Interviewer: The target is an ESAT-6-like protein from Gryllotalpicola, possibly one domain of it: MTTFQVDSTAVLDATRSAQATLEQLRGDAAHLTATLTALQGSWSGQAASAFQQVLAGWTATQRTIETQMGQLQQVLTSAAQQYQESELRNYQMFAAGL

The starting design is an 86-residue minibinder: DDDDKIDKLLKKAMKELKKIKKALKKLVKPMKKILGSSGFSEKQRKKYIDIIKQLSTKIDNVLKKMKKVVKLRKDQKKAMKKAKKQ

In silico complex, binder last:
């Protein structure tokens, strides 16, 4: 079994990619809200009732997305900063030992 | 016209929901890697990964409700076309 070696560049690239994906998700959520709002009032009968359930379900989900994506973004920022600080601290300890 | 615009907006909304779900699924592997590298406990890593999975389930539920709207609209359009034919 091979021991994993973590490339600091690869971890930072994964963090940046995840942060970009979270921002894209927020944008896609905002676009969906606009699309559903544009569809509001286009319905009659049973379709109008079913669409109101879609809009209510999405509104609740969007609030959850906004809150929890924000929490994930803060975790990613903290992880990236902690990793960068650990790398700098290791370098400083190495340089001091010289 | 108006019917074509509604159909385009419905298709766009469903595509946007699927994009959100696909992006949520794409987050799981890199989040596991990052959280494992950053000194988070295993409980915390599970918590944040579960948040992503729960959001994906909520998107599936909205997609399911959207499919019902599409079906009801198709039925409604058929009924209106039949009435217009006299």
């Amino acid at each position: 079994m091979t021991t994993f070696q973590v490339d600091s560049t690869a971890v930072l690239d994964a963090t940046r990619s995840a942060q970009a994906t979270l921002e894209q998700l927020r944008g896609d959520a905002a676009h969906l809200t606009a699309t559903l709002t544009a569809l509001q009032g286009s319905w009659s009968g049973q379709a109008a009732s079913a669409f109101q359930q879609v809009l209510a379900g999405w509104t609740a989900t969007q609030r959850t997305i906004e809150t929890q994506m924000g929490q994930l973004q803060q975790v990613l920022t903290s992880a990236a900063q902690q990793y960068q600080e650990s790398e700098l601290r290791n370098y400083q300890m190495f340089a001091a030992g010289l | 016209d108006d019917d074509d615009k509604i159909d385009k907006l419905l298709k766009k909304a469903m595509k946007e929901l699927k994009k959100i779900k696909k992006a949520l699924k794409k987050l799981v592997k890199p989040m596991k890697k990052i959280l494992g590298s950053s000194g988070f406990s295993e409980k915390q890593r599970k918590k944040y990964i579960d948040i992503i999975k729960q959001l994906s389930t909520k998107i599936d539920n909205v997609l399911k409700k959207m499919k019902k709207v599409v079906k009801l609209r198709k039925d409604q359009k058929k009924a209106m076309k039949k009435a217009k034919k006299q």

Where do they meet?

Designer: The binder's two helices lie along the target's helices, covering nonpolar residues such as L25, L32, W58 and L72 and reaching the loop around W43. All the structures and binding effects here are computed by a prediction model, with no laboratory measurement behind them.

Interviewer: Take L to F at position 27, in the binder's first helix. The leucine touches target A18, T21 and L22.

Designer: That is predicted to be strongly deleterious. Phenylalanine keeps A18 and T21 but leaves L22 and reaches across to target M69, L72 and L76. The ring is probably too bulky to settle between the helices, so leucine stays.

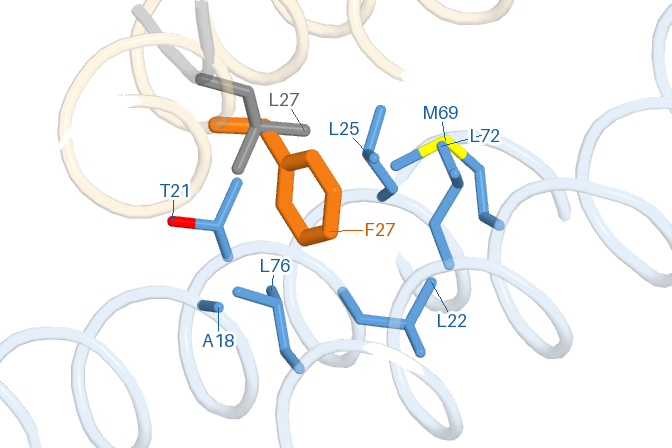
L to F at position 27 near target A18, T21, L22 and L72, with the old side chain gray, the new one orange and target residues blue. Throughout, dashed lines are the polar contacts of just the one model drawn; only those that persist from model to model count as bonds in the text.

Interviewer: What about S to K at position 37? This first-helix serine only grazes target V11 and Y83.

Designer: It comes out ahead in the prediction and becomes the working design. Lysine rests against both residues, and binder S38 gains a hydrogen bond to the backbone of target A79. Its long hydrocarbon stem likely covers surface that serine cannot reach.

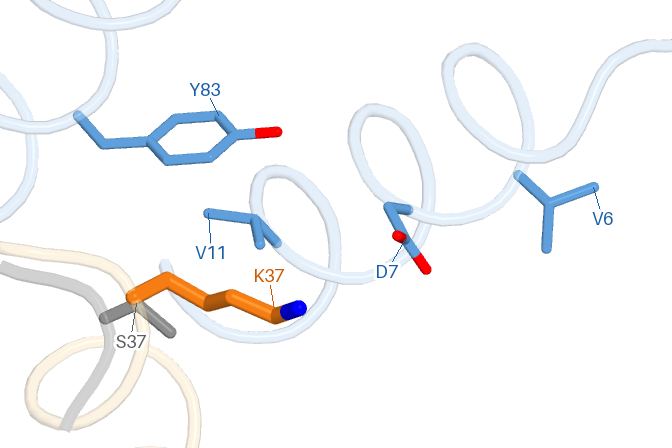
S to K at position 37, with target V11 and Y83.

Interviewer: In the second helix, Y48 lies against target L72 and V75. How does Y to I at position 48 fare?

Designer: It scores far below the working design. Isoleucine holds V75 but loses L72, which suggests that spanning this nonpolar patch takes the reach of the ring.

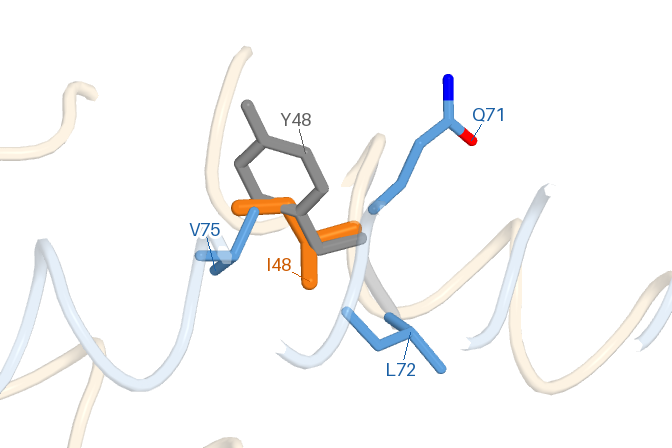
Y to I at position 48, with target Q71, L72 and V75.

Interviewer: And I to L at position 20, where the first-helix isoleucine nestles among target L25, D28, L32 and W58?

Designer: The mutation is computed to be highly unfavorable. Leucine trades L32 for A29 while keeping the others. The two side chains are the same size, so the position of the branch seems to decide the fit.

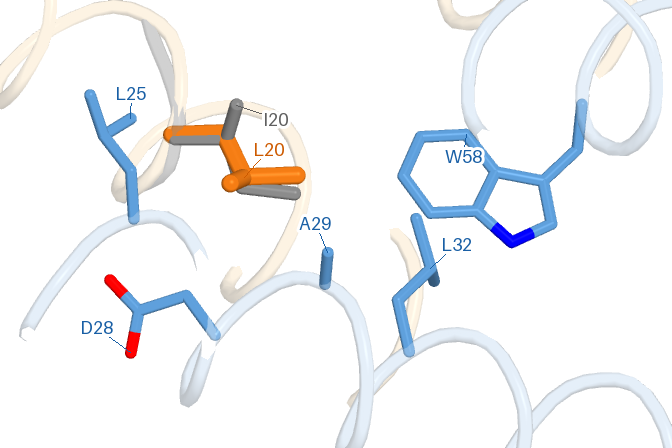
I to L at position 20, with target L25, D28, A29, L32 and W58.

Interviewer: One turn earlier, E16 touches target H31 and L32 and hydrogen-bonds to T35. What does E to M at position 16 do?

Designer: That variant comes out behind in the prediction. Methionine still meets H31 and L32, but the bond to T35 is gone. A nonpolar chain apparently cannot make up for the carboxylate.

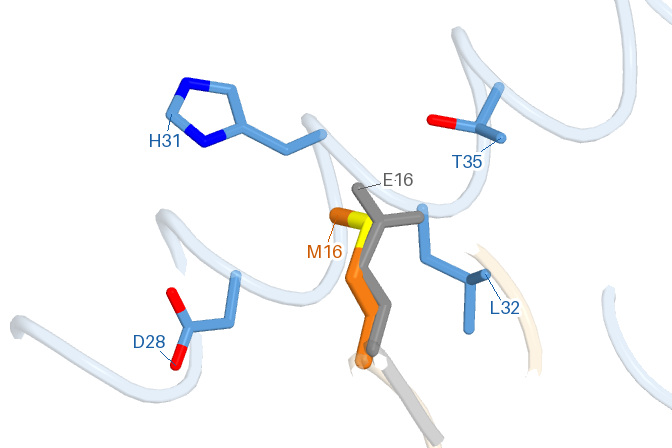
E to M at position 16, with target H31, L32 and T35.

Interviewer: Late in the first helix, I34 contacts target V11, L76, A79 and A80. Suppose we take I to Y at position 34.

Designer: The predicted effect is severely deleterious. Tyrosine touches only V11 and A14, losing the target's second helix. Most likely the ring is too large for the space and displaces this end of the binder.

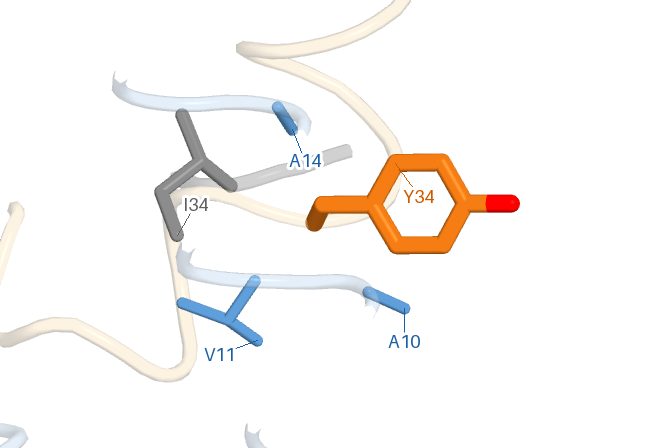
I to Y at position 34, with the old binder laid onto the new pose and target A10, V11 and A14 drawn.

Interviewer: How about L to V at position 9, early in that helix, where leucine meets target A38 and L39?

Designer: It scores below the working design. Valine retains L39 but loses A38, and nearby binder K12 comes away from target T35. The shorter side chain presumably leaves this end more loosely packed.

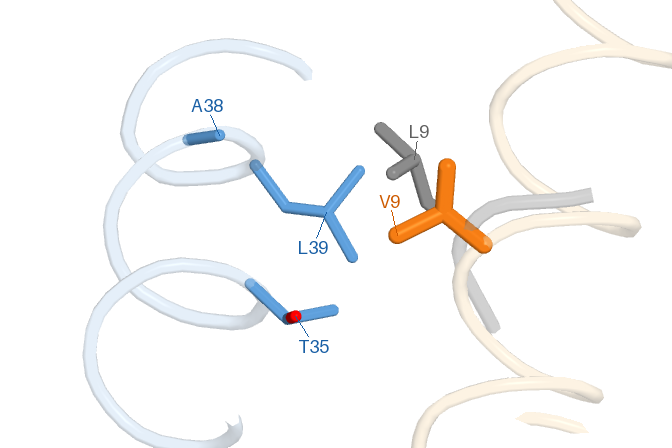
L to V at position 9, with target T35, A38 and L39.

Interviewer: Binder V69, in the second helix, sits against target W43, A50 and F51. What happens with V to Y at position 69?

Designer: It falls far behind in the prediction. Tyrosine touches the same residues, but binder L10 loses target W43 and binder K65 loses target V54. My inference is that the extra bulk pushes its neighbors off the surface.

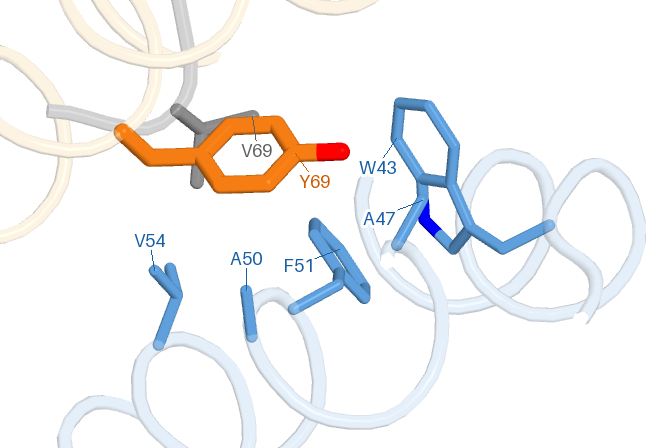
V to Y at position 69, with target W43, A50, F51 and V54.

Interviewer: Consider that lysine, which leans on target V54, and the mutation K to G at position 65.

Designer: It is predicted to be neutral, and the working design keeps lysine. Glycine hardly reaches V54, so the original contact probably contributes little.

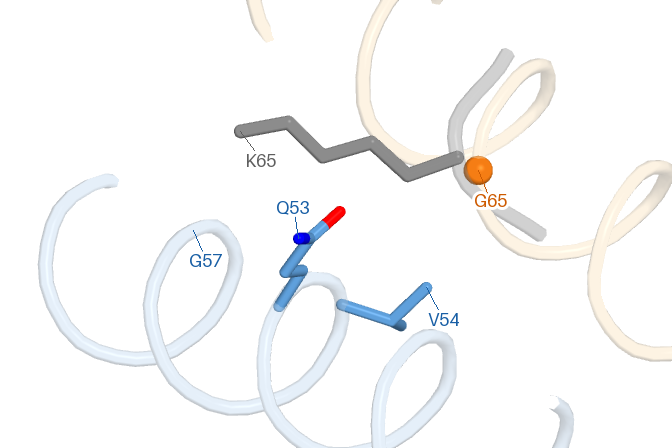
K to G at position 65, with target Q53, V54 and G57.

Interviewer: What of V to M at position 69, again replacing the valine beside target W43, A50 and F51?

Designer: That is computed to be unfavorable, though less so than tyrosine. Methionine keeps those partners, while binder L72 loses target Q46. The contacts explain little, but both results fit a space suited to a compact residue.

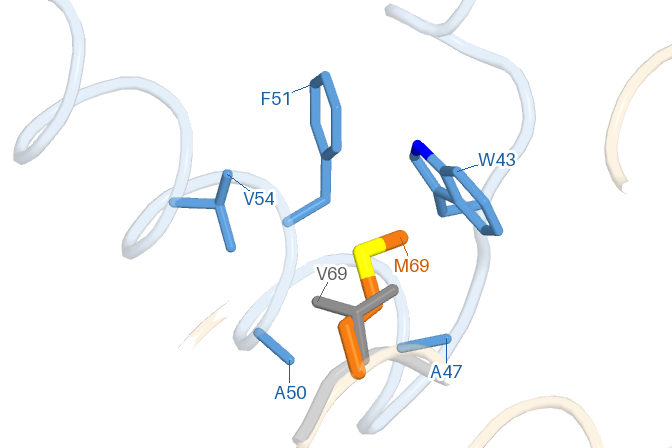
V to M at position 69, with target W43, A50 and F51.

Interviewer: Further along the second helix, Q76 hydrogen-bonds to S44 in the target's loop. How does Q to E at position 76 compare?

Designer: It is predicted to be beneficial and joins K37 in the working design. Glutamate gives up S44, hydrogen-bonds to the backbone of target Q46 and A47, and rests against A47. Those residues begin a helix, where exposed backbone NH groups and a partial positive charge should suit a carboxylate.

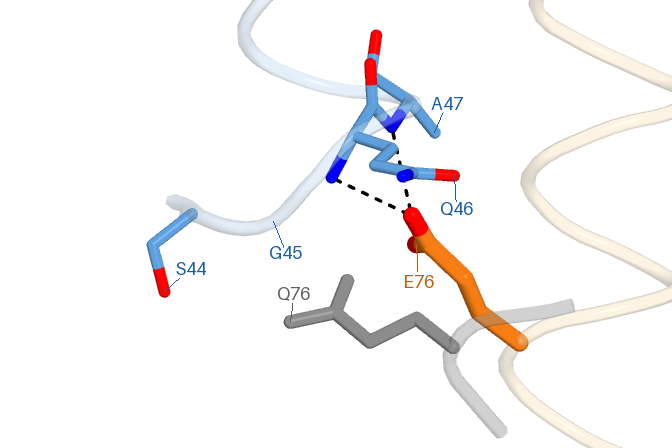
Q to E at position 76, with target S44, G45, Q46 and A47.

Interviewer: The first helix has a proline touching target A14. What comes of P to Y at position 30?

Designer: The variant scores about level, so proline remains. Tyrosine moves to target S17 and A18. Binder S38 gains a backbone hydrogen bond to target Y83, but binder I34 loses target L76 and A79, and K37 loses Y83. The gains and losses may simply cancel.

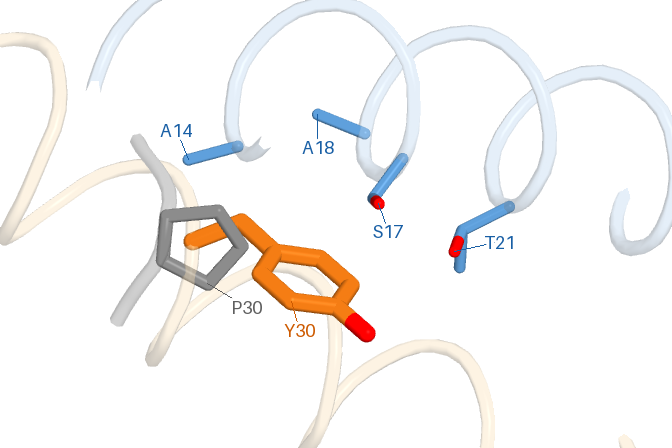
P to Y at position 30, with target A14, S17 and A18.

Interviewer: And I to V at position 34? In the current working design, that isoleucine touches target A14, T15, L76 and A79.

Designer: The computed effect is neutral, and isoleucine is kept. Valine preserves all those contacts. Set beside the tyrosine result, this suggests that a compact, branched side chain is enough here.

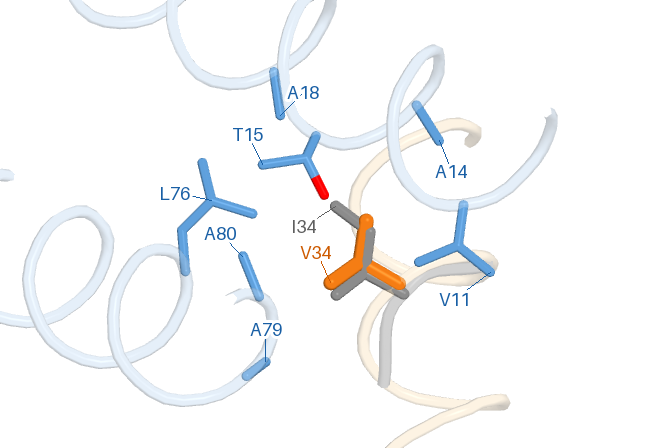
I to V at position 34, with target A14, T15, L76 and A79.

Interviewer: Take L to I at position 27, with the leucine still against target A18, T21 and L22.

Designer: It scores above the working design and is carried forward. Isoleucine keeps T21 and L22 and releases A18. Elsewhere, binder I34, K58 and V62 pick up target Y83, T61 and G57, respectively, while other contacts lapse. Its shape may let the helices seat better than leucine or phenylalanine allows, though the contacts alone don't settle why.

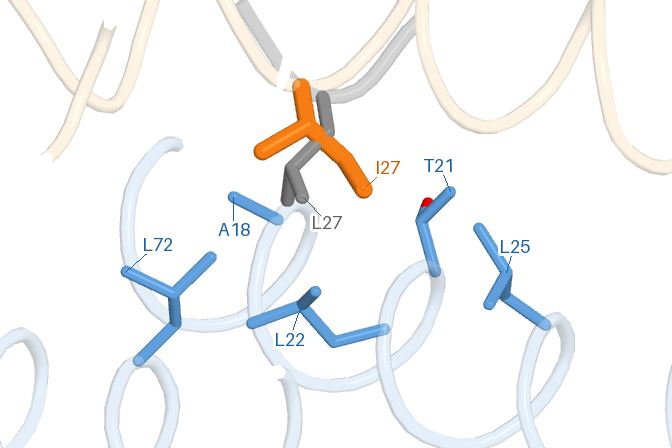
L to I at position 27, with target A18, T21 and L22.

Interviewer: Binder K19, in the first helix, lies against target D28 and forms a salt bridge with it. What about K to R at position 19?

Designer: The prediction is essentially unchanged, so lysine stays. Arginine also forms the salt bridge, and either positive group appears to serve.

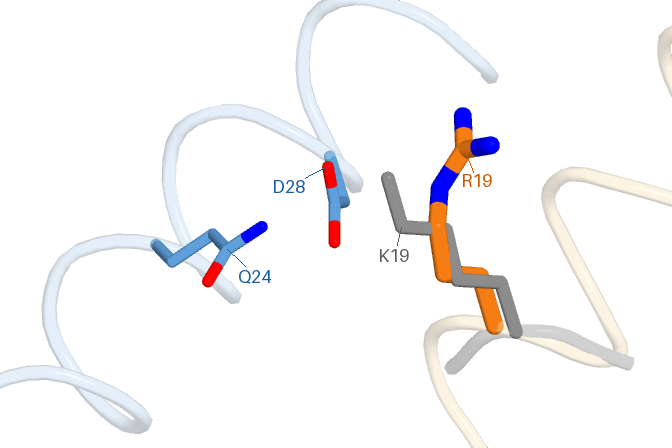
K to R at position 19, with target Q24 and D28.

Interviewer: K65 now touches target Q53. How does K to N at position 65 do?

Designer: It comes out about even in the prediction and isn't adopted. Asparagine only brushes target Q53 and V54. As with glycine, the implication is that this side chain matters little to the interface.

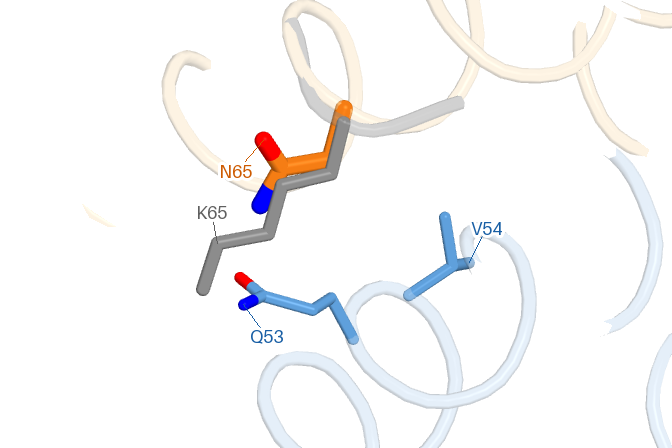
K to N at position 65, with target Q53 and V54.

Interviewer: And E to I at position 16, where glutamate touches target H31 and L32 and hydrogen-bonds to T35?

Designer: That is computed to be strongly unfavorable. Isoleucine contacts target D28, H31 and L32 but cannot bond to T35, and binder I20 loses L32. Methionine also sacrifices that hydrogen bond; the larger penalty here may come from isoleucine's branch disturbing the packing next door.

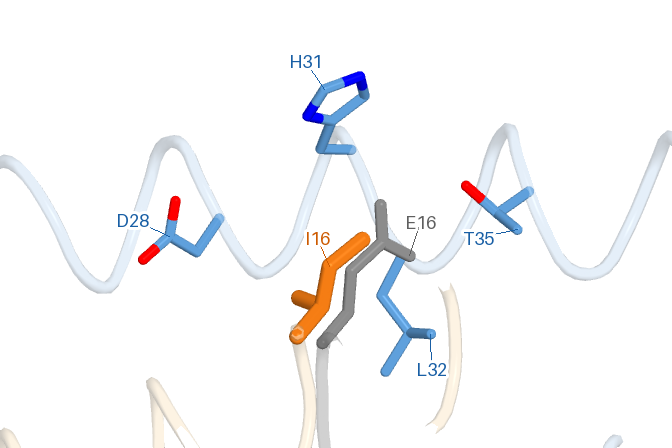
E to I at position 16, with target D28, H31, L32 and T35.

Interviewer: Which design is best overall?

Designer: The one combining S to K at position 37, Q to E at position 76 and L to I at position 27. It scores far above the start, and its interface is predicted with confidence.

Its sequence is: DDDDKIDKLLKKAMKELKKIKKALKKIVKPMKKILGKSGFSEKQRKKYIDIIKQLSTKIDNVLKKMKKVVKLRKDEKKAMKKAKKQ

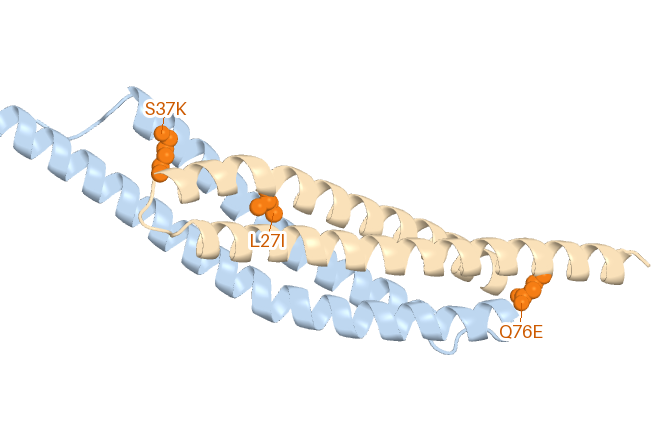
The final complex, with the target pale blue, the binder pale orange and the side chains that differ from the start as orange spheres.

Interviewer: So what does this target want from a binder?

Designer: The predictions favor a closely fitted nonpolar core. That means isoleucine at binder position 20 against target L25, L32 and W58, isoleucine at 27 against target T21 and L22, isoleucine or valine at 34, and valine at 69 beside target W43 and F51. Reach counts in other places, with leucine preferred at 9, tyrosine at 48 across target L72 and V75, and lysine at 37 over target V11 and Y83.

They also favor well-placed charges: glutamate at 16 for target T35, and glutamate at 76 for the backbone of target Q46 and A47. Lysine and arginine pair equally well with target D28 from position 19, while 30 and 65 tolerate the substitutions tried.

What they disfavor is an aromatic ring at 27, 34 or 69, methionine at 69, a shorter side chain at 9 or 48, and a nonpolar residue at 16. Even leucine and isoleucine are not interchangeable at 20 and 27, where the predictions depend on shape as well as size.